Self-study: a nanobody against the flagellar protein FlgD

The surface this binder covers is mostly built from strands. It offers a greasy patch of valine, leucine, alanine and phenylalanine, two glutamines at one side, and a loop carrying two acidic residues at the other. The target is basal-body rod modification protein FlgD from Rhodobacterales, and the binder is a nanobody. Structures and outcomes alike are computed, not measured: every verdict on binding is a prediction that rests on a modelled view of the interface.

Target sequence: MITPTSTTFAHPGGNTATPAASTSVLSSDFETFLKMLTAQARFQDPLEPLDSSEYAAQLAQFSMVEQQVLSNDLLTALSAQLGSGNMAQLTGWIGMEALSTAPAYFDGAPITITPNPAAASEEVFLVVYDENGTEVQRSSIPVSADPFQWAGVADDGTPFANGFYSFEIESWAGGEVVLTDPVETYGRVTEARMQGGQTVLVLEGGAAVLASDVTGLREPGLAAPLSGSAGAGSSNGSVPTDRRG
Starting binder sequence: QVQLQESGGGLVQAGGSLRLSCAASGRTAFITIVGWFRQAPGKEREFVAAINWRRGNTYDADSVKGRFAISRDNAKNTVYLQMNSLKPEDTAVYYCAADLVNLDEFPPEYFAYWGQGTQVTVSS

Here is the predicted structure of the unmutated complex.
């Protein structure tokens, strides 16, 4: 393996960072071109005139290179400015509840389901999967986009374990499935970060989603009209007291 | 916390077909992208195809477009790579990979979970 021998001390910082170094190079190239042109004019045989078209083309090419260097410098500055704006956007996500298809954490409190059935469906089923991807419940639900509460109770009346669940809507018409879509649920954002040029949100419980896949955002504490949350919120809503939606 | 296991590799004649399977276990509800990569001897690992776990849309490398198809079986937590019209240059170890975030780019370093690979050999 060949390691660079030019040591990585930050001592040549001017070599890597300065538009002035780039500008200096372009100025030097342009001055060199002018010196060549001047020397050719001084030593030109009067019987063999200069071809100014060739020199004009060379000058145009130098100008294009200079413009491209300037454009690259401006793009770099713009990218840095956008990066600062992106960090401000990241802070706006934290603590909000994001609507996405990520698995939802069930802690015994009902989970709000926002269904999206096909417009022509005759029957709609909510299909529930555990965190291992296993179907654990399949329920007939109304053909409606109205939100409802999933209570986390199996068909035999036993509660599901605390943990992560994901949800799908199966829309049926004519005895056949015509649409299967993931259901969106709210999850609280605990972390936002940049990865690969994308904003990644981490929800409570560790699920990750792209911000671009989030379709709704809300303040915490608006999850359901099921709380006398003023009473529960005597500790400022840190522990919900009514889990029956 | 996700485990991936490939199967279905083997020896096949040029022009033939083979179907690879990738069985996912563990916390599979958290996966958002599953992909296939391959590595021929002396070459770097390269992207073949991927499927968005939640939405089902697919991505193909240009080198396999029209010949390979990736699909998912929801009931089995399994992703398939159907390989048709196989060529000797398709000979490689094929790896299944998955990640919790789909960045719509498929360099190998974006994938946190990897299977152990399955050998595909295409004879001329």

Numbering runs sequentially along each chain as shown. In the starting model, the binder's CDR1 lies along the target's acidic loop: Arg27 forms a salt bridge with Glu131, and Thr28 and Ala29 make backbone hydrogen bonds to that same residue. CDR1's Phe30 packs against the target's Pro103, Phe164, Gly206 and Ala207. From CDR3, Val101 packs on the target's Val200 and Leu210, and Leu103 on its Gln195 and Gln198. Each step below edits the parent, meaning the best design so far, and a variant becomes the new parent only if it is predicted to be better.

Step 1 makes one edit in the binder's CDR1, Ala29 to Ile. Does a larger greasy side chain here change binding?

Prediction: the edit is predicted to be neutral, and the parent stays. Ala29 touches only the target's Glu131, by packing and a backbone hydrogen bond. Ile29 packs on Glu131 and also on Pro103, Phe164, Tyr165 and Ser166, but the backbone bond is gone, and the binder's Phe30 loses Gly206. The contacts do not settle why so much new packing brings no gain.

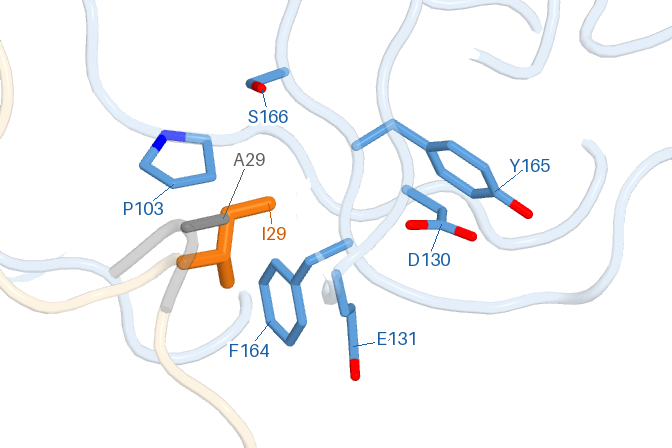
Close-up of Ala29 to Ile, with the old side chain in gray, the new one in orange and the target's Pro103, Asp130, Glu131, Phe164, Tyr165 and Ser166 in blue. These views use one predicted model apiece and draw its polar contacts as dashes; some don't hold up in repeat predictions, and the text doesn't count them.

Step 2 combines three edits: Gly26 to Leu in CDR1, Arg54 to Phe in CDR2 and Leu100 to Ala in CDR3. How does the trio fare?

Prediction: the variant is much less likely to bind, by the model, so the parent stays. In the parent, Arg54 packs on the target's Thr101 and Ala102, while Gly26 and Leu100 only graze the surface. The model finds no placement for the variant that it trusts, so there are no new contacts to read, and the blame cannot be divided among the three edits.

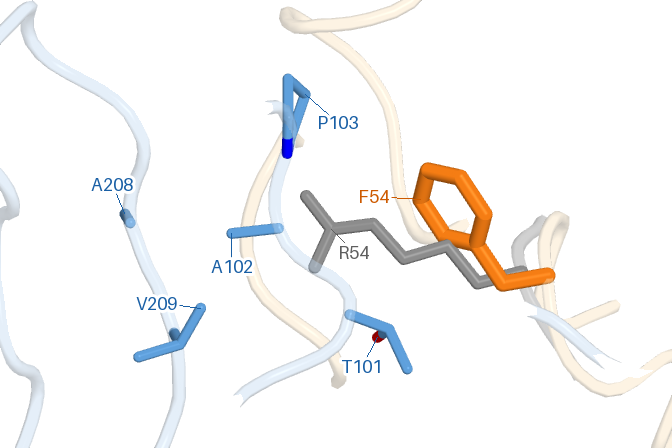
Close-up of Arg54 to Phe, with the variant laid onto the earlier design's pose and the target's Thr101, Ala102, Pro103, Ala208 and Val209 drawn.

Step 3 tries Ala29 to Ile again, now with Ile33 to Pro in CDR1 and Leu103 to Tyr in CDR3. Does the company change the result?

Prediction: no real change is expected, and the parent stays. Ile29 gains the same packing as in step 1 and this time keeps its backbone bond to Glu131. Tyr103 gives up packing on the target's Gln198 but gains a backbone hydrogen bond to it, along with a side-chain hydrogen bond to Gln195 and packing on Val200. Residue 33 has no steady target contact before or after. Gains and losses may offset each other, but the contacts cannot show which edit does what.

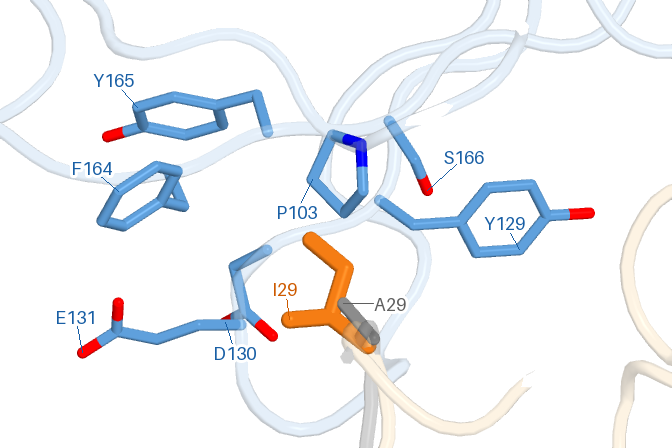
Close-up of Ala29 to Ile, with the target's Pro103, Tyr129, Asp130, Glu131, Phe164, Tyr165 and Ser166 drawn.

Step 4 makes a single CDR3 edit, Leu100 to Gln. What does a polar side chain do here?

Prediction: the edit is predicted to be beneficial, and the variant becomes the new parent. Leu100 merely brushes the target's Ala208. Gln100 packs on Ala207 and Ala208, and its side chain hydrogen-bonds to the backbone of Gly206 and Ala208. The pose shifts too, with Arg27 now packing on Glu131 and Val101 on Ala208. A likely reason is that an amide can bond to exposed backbone, which leucine's side chain cannot do.

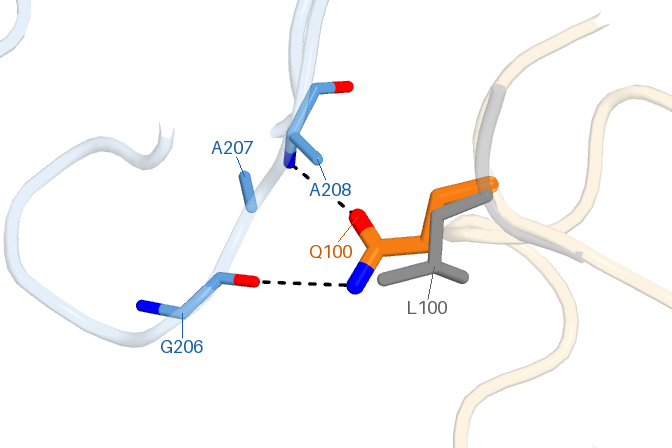
Close-up of Leu100 to Gln, with the old binder laid onto the new pose and the target's Gly206, Ala207 and Ala208 drawn.

Step 5 edits Thr28 to Val in CDR1, Thr58 to Ala in CDR2 and Pro107 to Val in CDR3. Is the binder better, worse or unchanged?

Prediction: the set is predicted to be neutral, leaving the parent in place. Thr28 has a side-chain hydrogen bond to the backbone of the target's Asn132; Val28 packs on Asn132 instead, and the backbone bond to Glu131 survives. Positions 58 and 107 have no steady target contact in either version. Elsewhere, Gln100 loses its bond to Gly206 and its packing on Ala207, while Arg54 gains Thr101. Trading a hydrogen bond for greasy contact may come out about even.

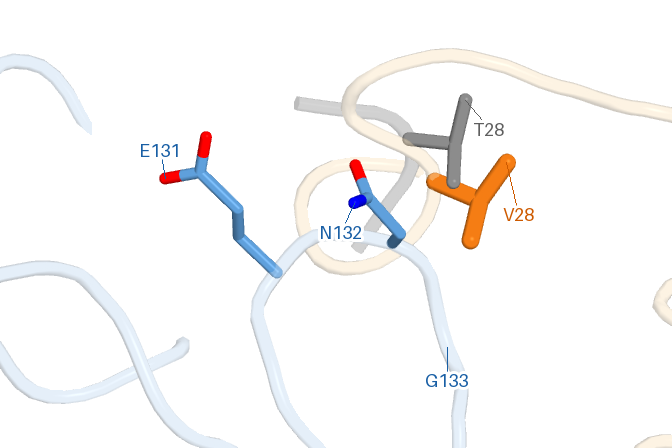
Close-up of Thr28 to Val, with the target's Glu131, Asn132 and Gly133 drawn.

Step 6 edits Arg27 to Ile in CDR1, Thr58 to Leu in CDR2 and Leu103 to Tyr in CDR3. Can the binder do without the arginine's charge?

Prediction: this variant is expected to be a weaker binder, and the parent stays. Ile27 still packs on the target's Glu131 and adds Phe164, but the salt bridge is lost. Tyr103 keeps Leu210 and gains Val200, yet loses both glutamines, including the backbone bond to Gln198. Position 58 again has no steady contact. Losing a positive charge that faces an acidic residue probably hurts, though the edit at 103 may share the blame.

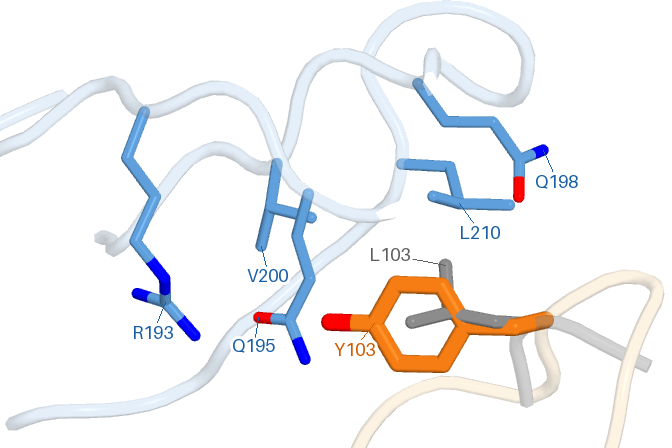
Close-up of Leu103 to Tyr, with the target's Arg193, Gln195, Gln198, Val200 and Leu210 drawn.

Step 7 edits three neighbors in CDR1: Thr28 to Val, Ala29 to Ile and Phe30 to Leu. What does a greasier but less aromatic stretch do?

Prediction: the trio is more likely to bind, by the model, and all three edits are carried forward in a new parent. Val28 again swaps its side-chain bond for packing on the target's Asn132. Ile29 spreads over Pro103, Glu131, Phe164, Tyr165 and Ser166 and keeps its backbone bond to Glu131. Leu30 touches the same Pro103, Phe164 and Ala207 as Phe30 did. The wider greasy contact at 29 may help, but that edit alone is neutral in step 1, so the gain belongs to the combination.

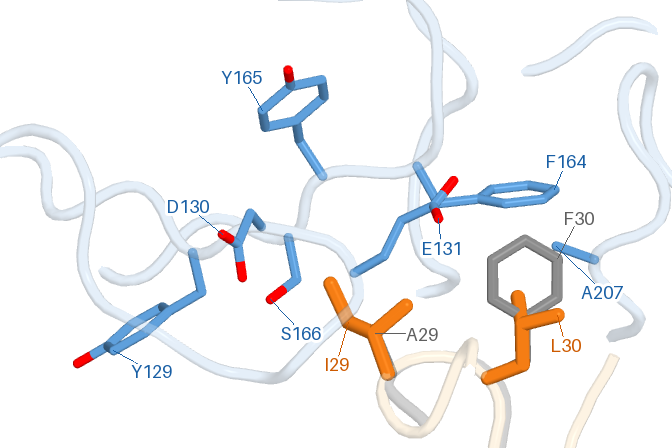
Close-up of Ala29 to Ile and Phe30 to Leu, with the target's Tyr129, Asp130, Glu131, Phe164, Tyr165, Ser166 and Ala207 drawn.

Step 8 edits Leu30 to Ser in CDR1, and Leu103 to Ala and Tyr110 to Arg in CDR3. How much does the interface depend on these side chains?

Prediction: the set is predicted to be strongly deleterious, and the parent stays. In the parent, Leu30 packs on the target's Pro103, Phe164 and Ala207, Leu103 on Gln195 and Gln198, and Tyr110 on Gln195 and Gly196. The model cannot settle on a placement for the variant. Shrinking two greasy side chains probably removes useful packing, but the edits cannot be separated.

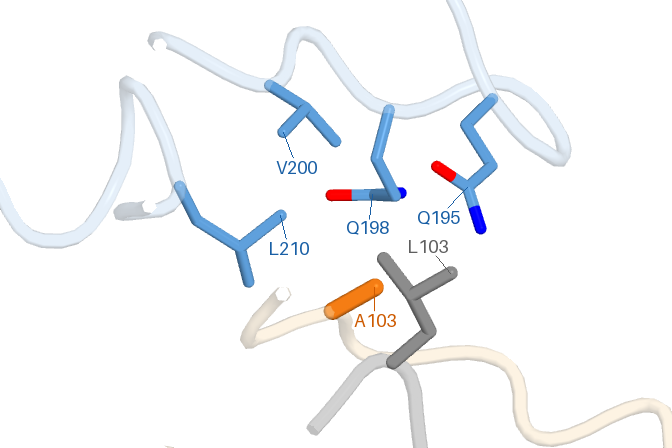
Close-up of Leu103 to Ala, with the target's Gln195, Gln198, Val200 and Leu210 drawn.

Step 9 makes one CDR1 edit, Ile29 to Phe. Is a bigger, aromatic side chain welcome?

Prediction: the variant is expected to be a far weaker binder, so the parent stays. Phe29 still packs on the target's Pro103, Glu131, Phe164 and Tyr165 and adds Asp130, but it loses Ser166 and the backbone bond to Glu131. The pose shifts, costing Arg27 its packing on Glu131 and Val28 its contacts with both Glu131 and Asn132. The ring is probably too bulky for this spot.

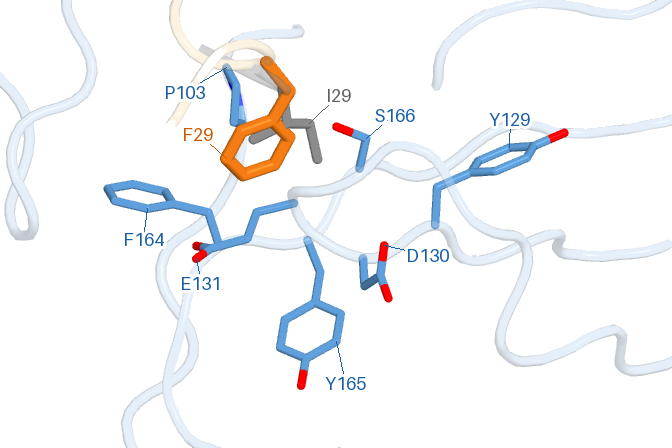
Close-up of Ile29 to Phe, with the target's Pro103, Tyr129, Asp130, Glu131, Phe164, Tyr165 and Ser166 drawn.

Step 10 edits Asn102 to Pro in CDR3. What does a rigid residue do in this loop?

Prediction: the edit is predicted to be deleterious, and the parent stays. Asn102 only skims the target's Leu210, and Pro102 packs on it properly. Even so, Leu30 loses Pro103, Gln100 loses Ala207 and Val101 loses Ala208. Proline's stiff ring may keep the loop from settling as well as before.

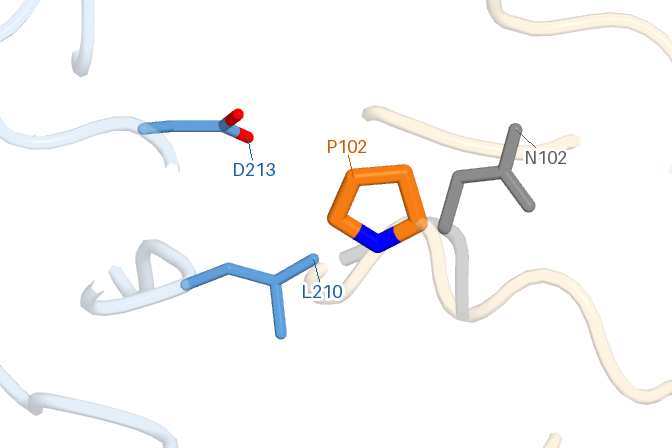
Close-up of Asn102 to Pro, with the target's Leu210 and Asp213 drawn.

Step 11 tests Leu103 to Tyr in CDR3 on its own. How does it compare with the leucine?

Prediction: the tyrosine variant is less likely to bind, by the model, and the parent stays. Tyr103 gains a side-chain hydrogen bond to the target's Gln195 and packing on Val200 and Leu210. It loses its packing on Gln198 and the backbone bond there, while Val101 loses Val200 and Val209. The larger ring may crowd its neighbor.

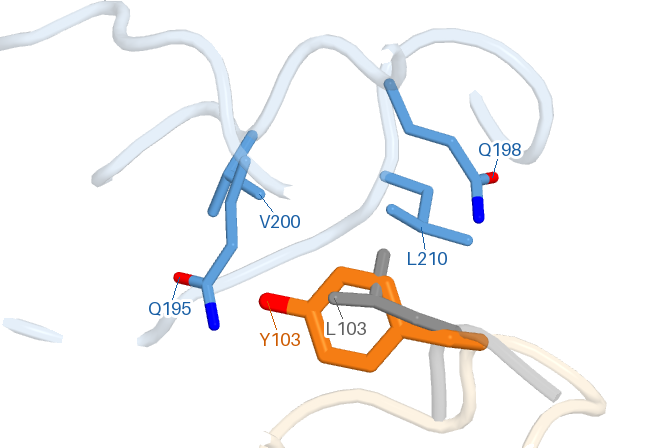
Close-up of Leu103 to Tyr, with the target's Gln195, Gln198, Val200 and Leu210 drawn.

Step 12 edits Val28 to Leu and Ile29 to Thr in CDR1, and Glu109 to Val in CDR3. Does CDR1 tolerate these swaps?

Prediction: a much weaker binder is expected, and the parent stays. Leu28 keeps the backbone bond to the target's Glu131 but loses Asn132. Thr29 keeps its own backbone bond but no longer reaches Tyr165 or Ser166. Glu109's glancing touch on Gln195 vanishes, as do Leu30's packing on Pro103 and the side-chain bond from framework Asn77 to the backbone of Asn132. Threonine's smaller, more polar side chain probably fills the greasy site less well, though the edits act together.

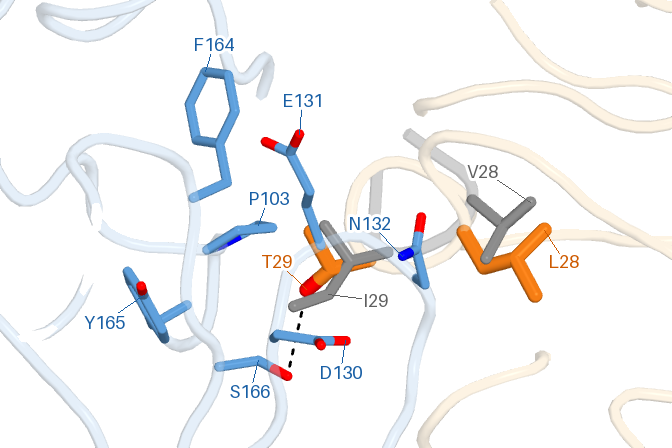
Close-up of Val28 to Leu and Ile29 to Thr, with the target's Pro103, Asp130, Glu131, Asn132, Phe164, Tyr165 and Ser166 drawn.

Step 13 edits Val28 to Thr in CDR1, and Gln100 to Glu and Phe106 to Tyr in CDR3. Can an acid stand in for the amide?

Prediction: the set is predicted to be severely deleterious, leaving the parent in place. Glu100 keeps only its packing on the target's Ala208, losing Ala207 and both hydrogen bonds to the backbone of Gly206 and Ala208. Thr28 keeps its backbone bond to Glu131 but not the packing on Asn132. Position 106 has no steady contact either way. A negative charge probably suits this spot less than a neutral amide, though the edit at 28 may contribute.

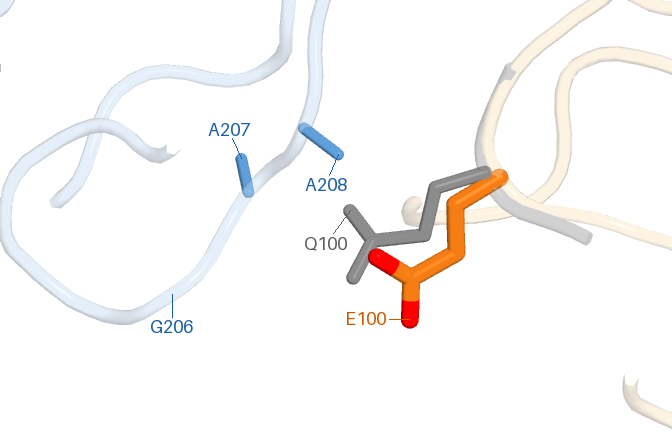
Close-up of Gln100 to Glu, with the target's Gly206, Ala207 and Ala208 drawn.

Step 14 edits Leu30 to Arg in CDR1, and Leu103 to Ile and Tyr110 to Thr in CDR3. Can new polar contact replace greasy packing?

Prediction: the variant is expected to be a weaker binder, and the parent stays. Arg30 gains a side-chain hydrogen bond to the backbone of the target's Gly206 but loses Pro103. Ile103 still packs on both glutamines without the backbone bond to Gln198, which Asp104 now makes instead. Thr110 loses Gly196, Arg27 loses Phe164, and Asn77 loses its bond to Asn132. The smaller side chain at 110 probably covers less surface, but no single edit can be blamed.

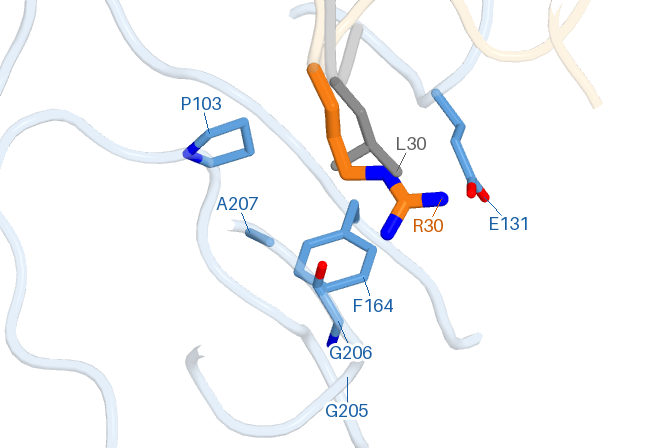
Close-up of Leu30 to Arg, with the target's Pro103, Glu131, Phe164, Gly205, Gly206 and Ala207 drawn.

The overall best is the parent set in step 7, which carries Thr28 to Val, Ala29 to Ile, Phe30 to Leu and Leu100 to Gln. It is predicted to be a far stronger binder than the starting design.

Best binder sequence: QVQLQESGGGLVQAGGSLRLSCAASGRVILITIVGWFRQAPGKEREFVAAINWRRGNTYDADSVKGRFAISRDNAKNTVYLQMNSLKPEDTAVYYCAADQVNLDEFPPEYFAYWGQGTQVTVSS

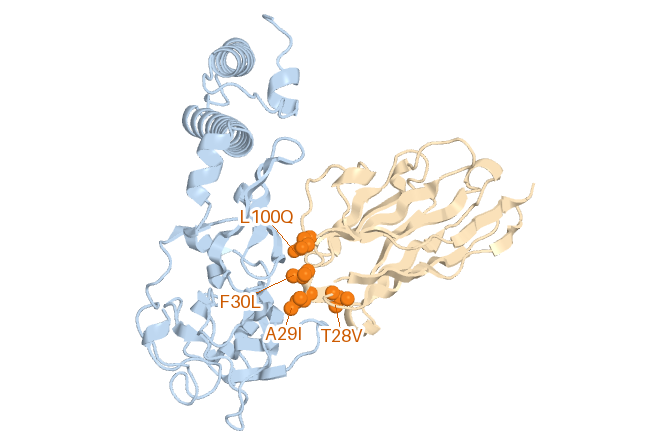
The whole final complex, with the target in pale blue, the binder in pale orange and the side chains that differ from the start as orange spheres.

What does this target want from a binder? In CDR1, the predictions favor arginine at 27, facing the target's Glu131, and a compact greasy run of valine, isoleucine and leucine at 28 to 30. At 29, phenylalanine is the clearest thing to avoid, since it fails alone; threonine there, and serine or arginine at 30, appear only in losing combinations. In CDR3, they favor a neutral amide at 100, where glutamine helps on its own, while alanine and glutamate fall within losing sets. Proline at 102 is best avoided. Leucine suits 103: tyrosine is worse there when tested alone in the later parent, though neutral within a set on the starting design. Val101, never edited, packs on the target's Val200, Ala208, Val209 and Leu210 and looks worth keeping. Tyr110 seems useful beside Gln195 and Gly196, but its replacements were tested only alongside other edits.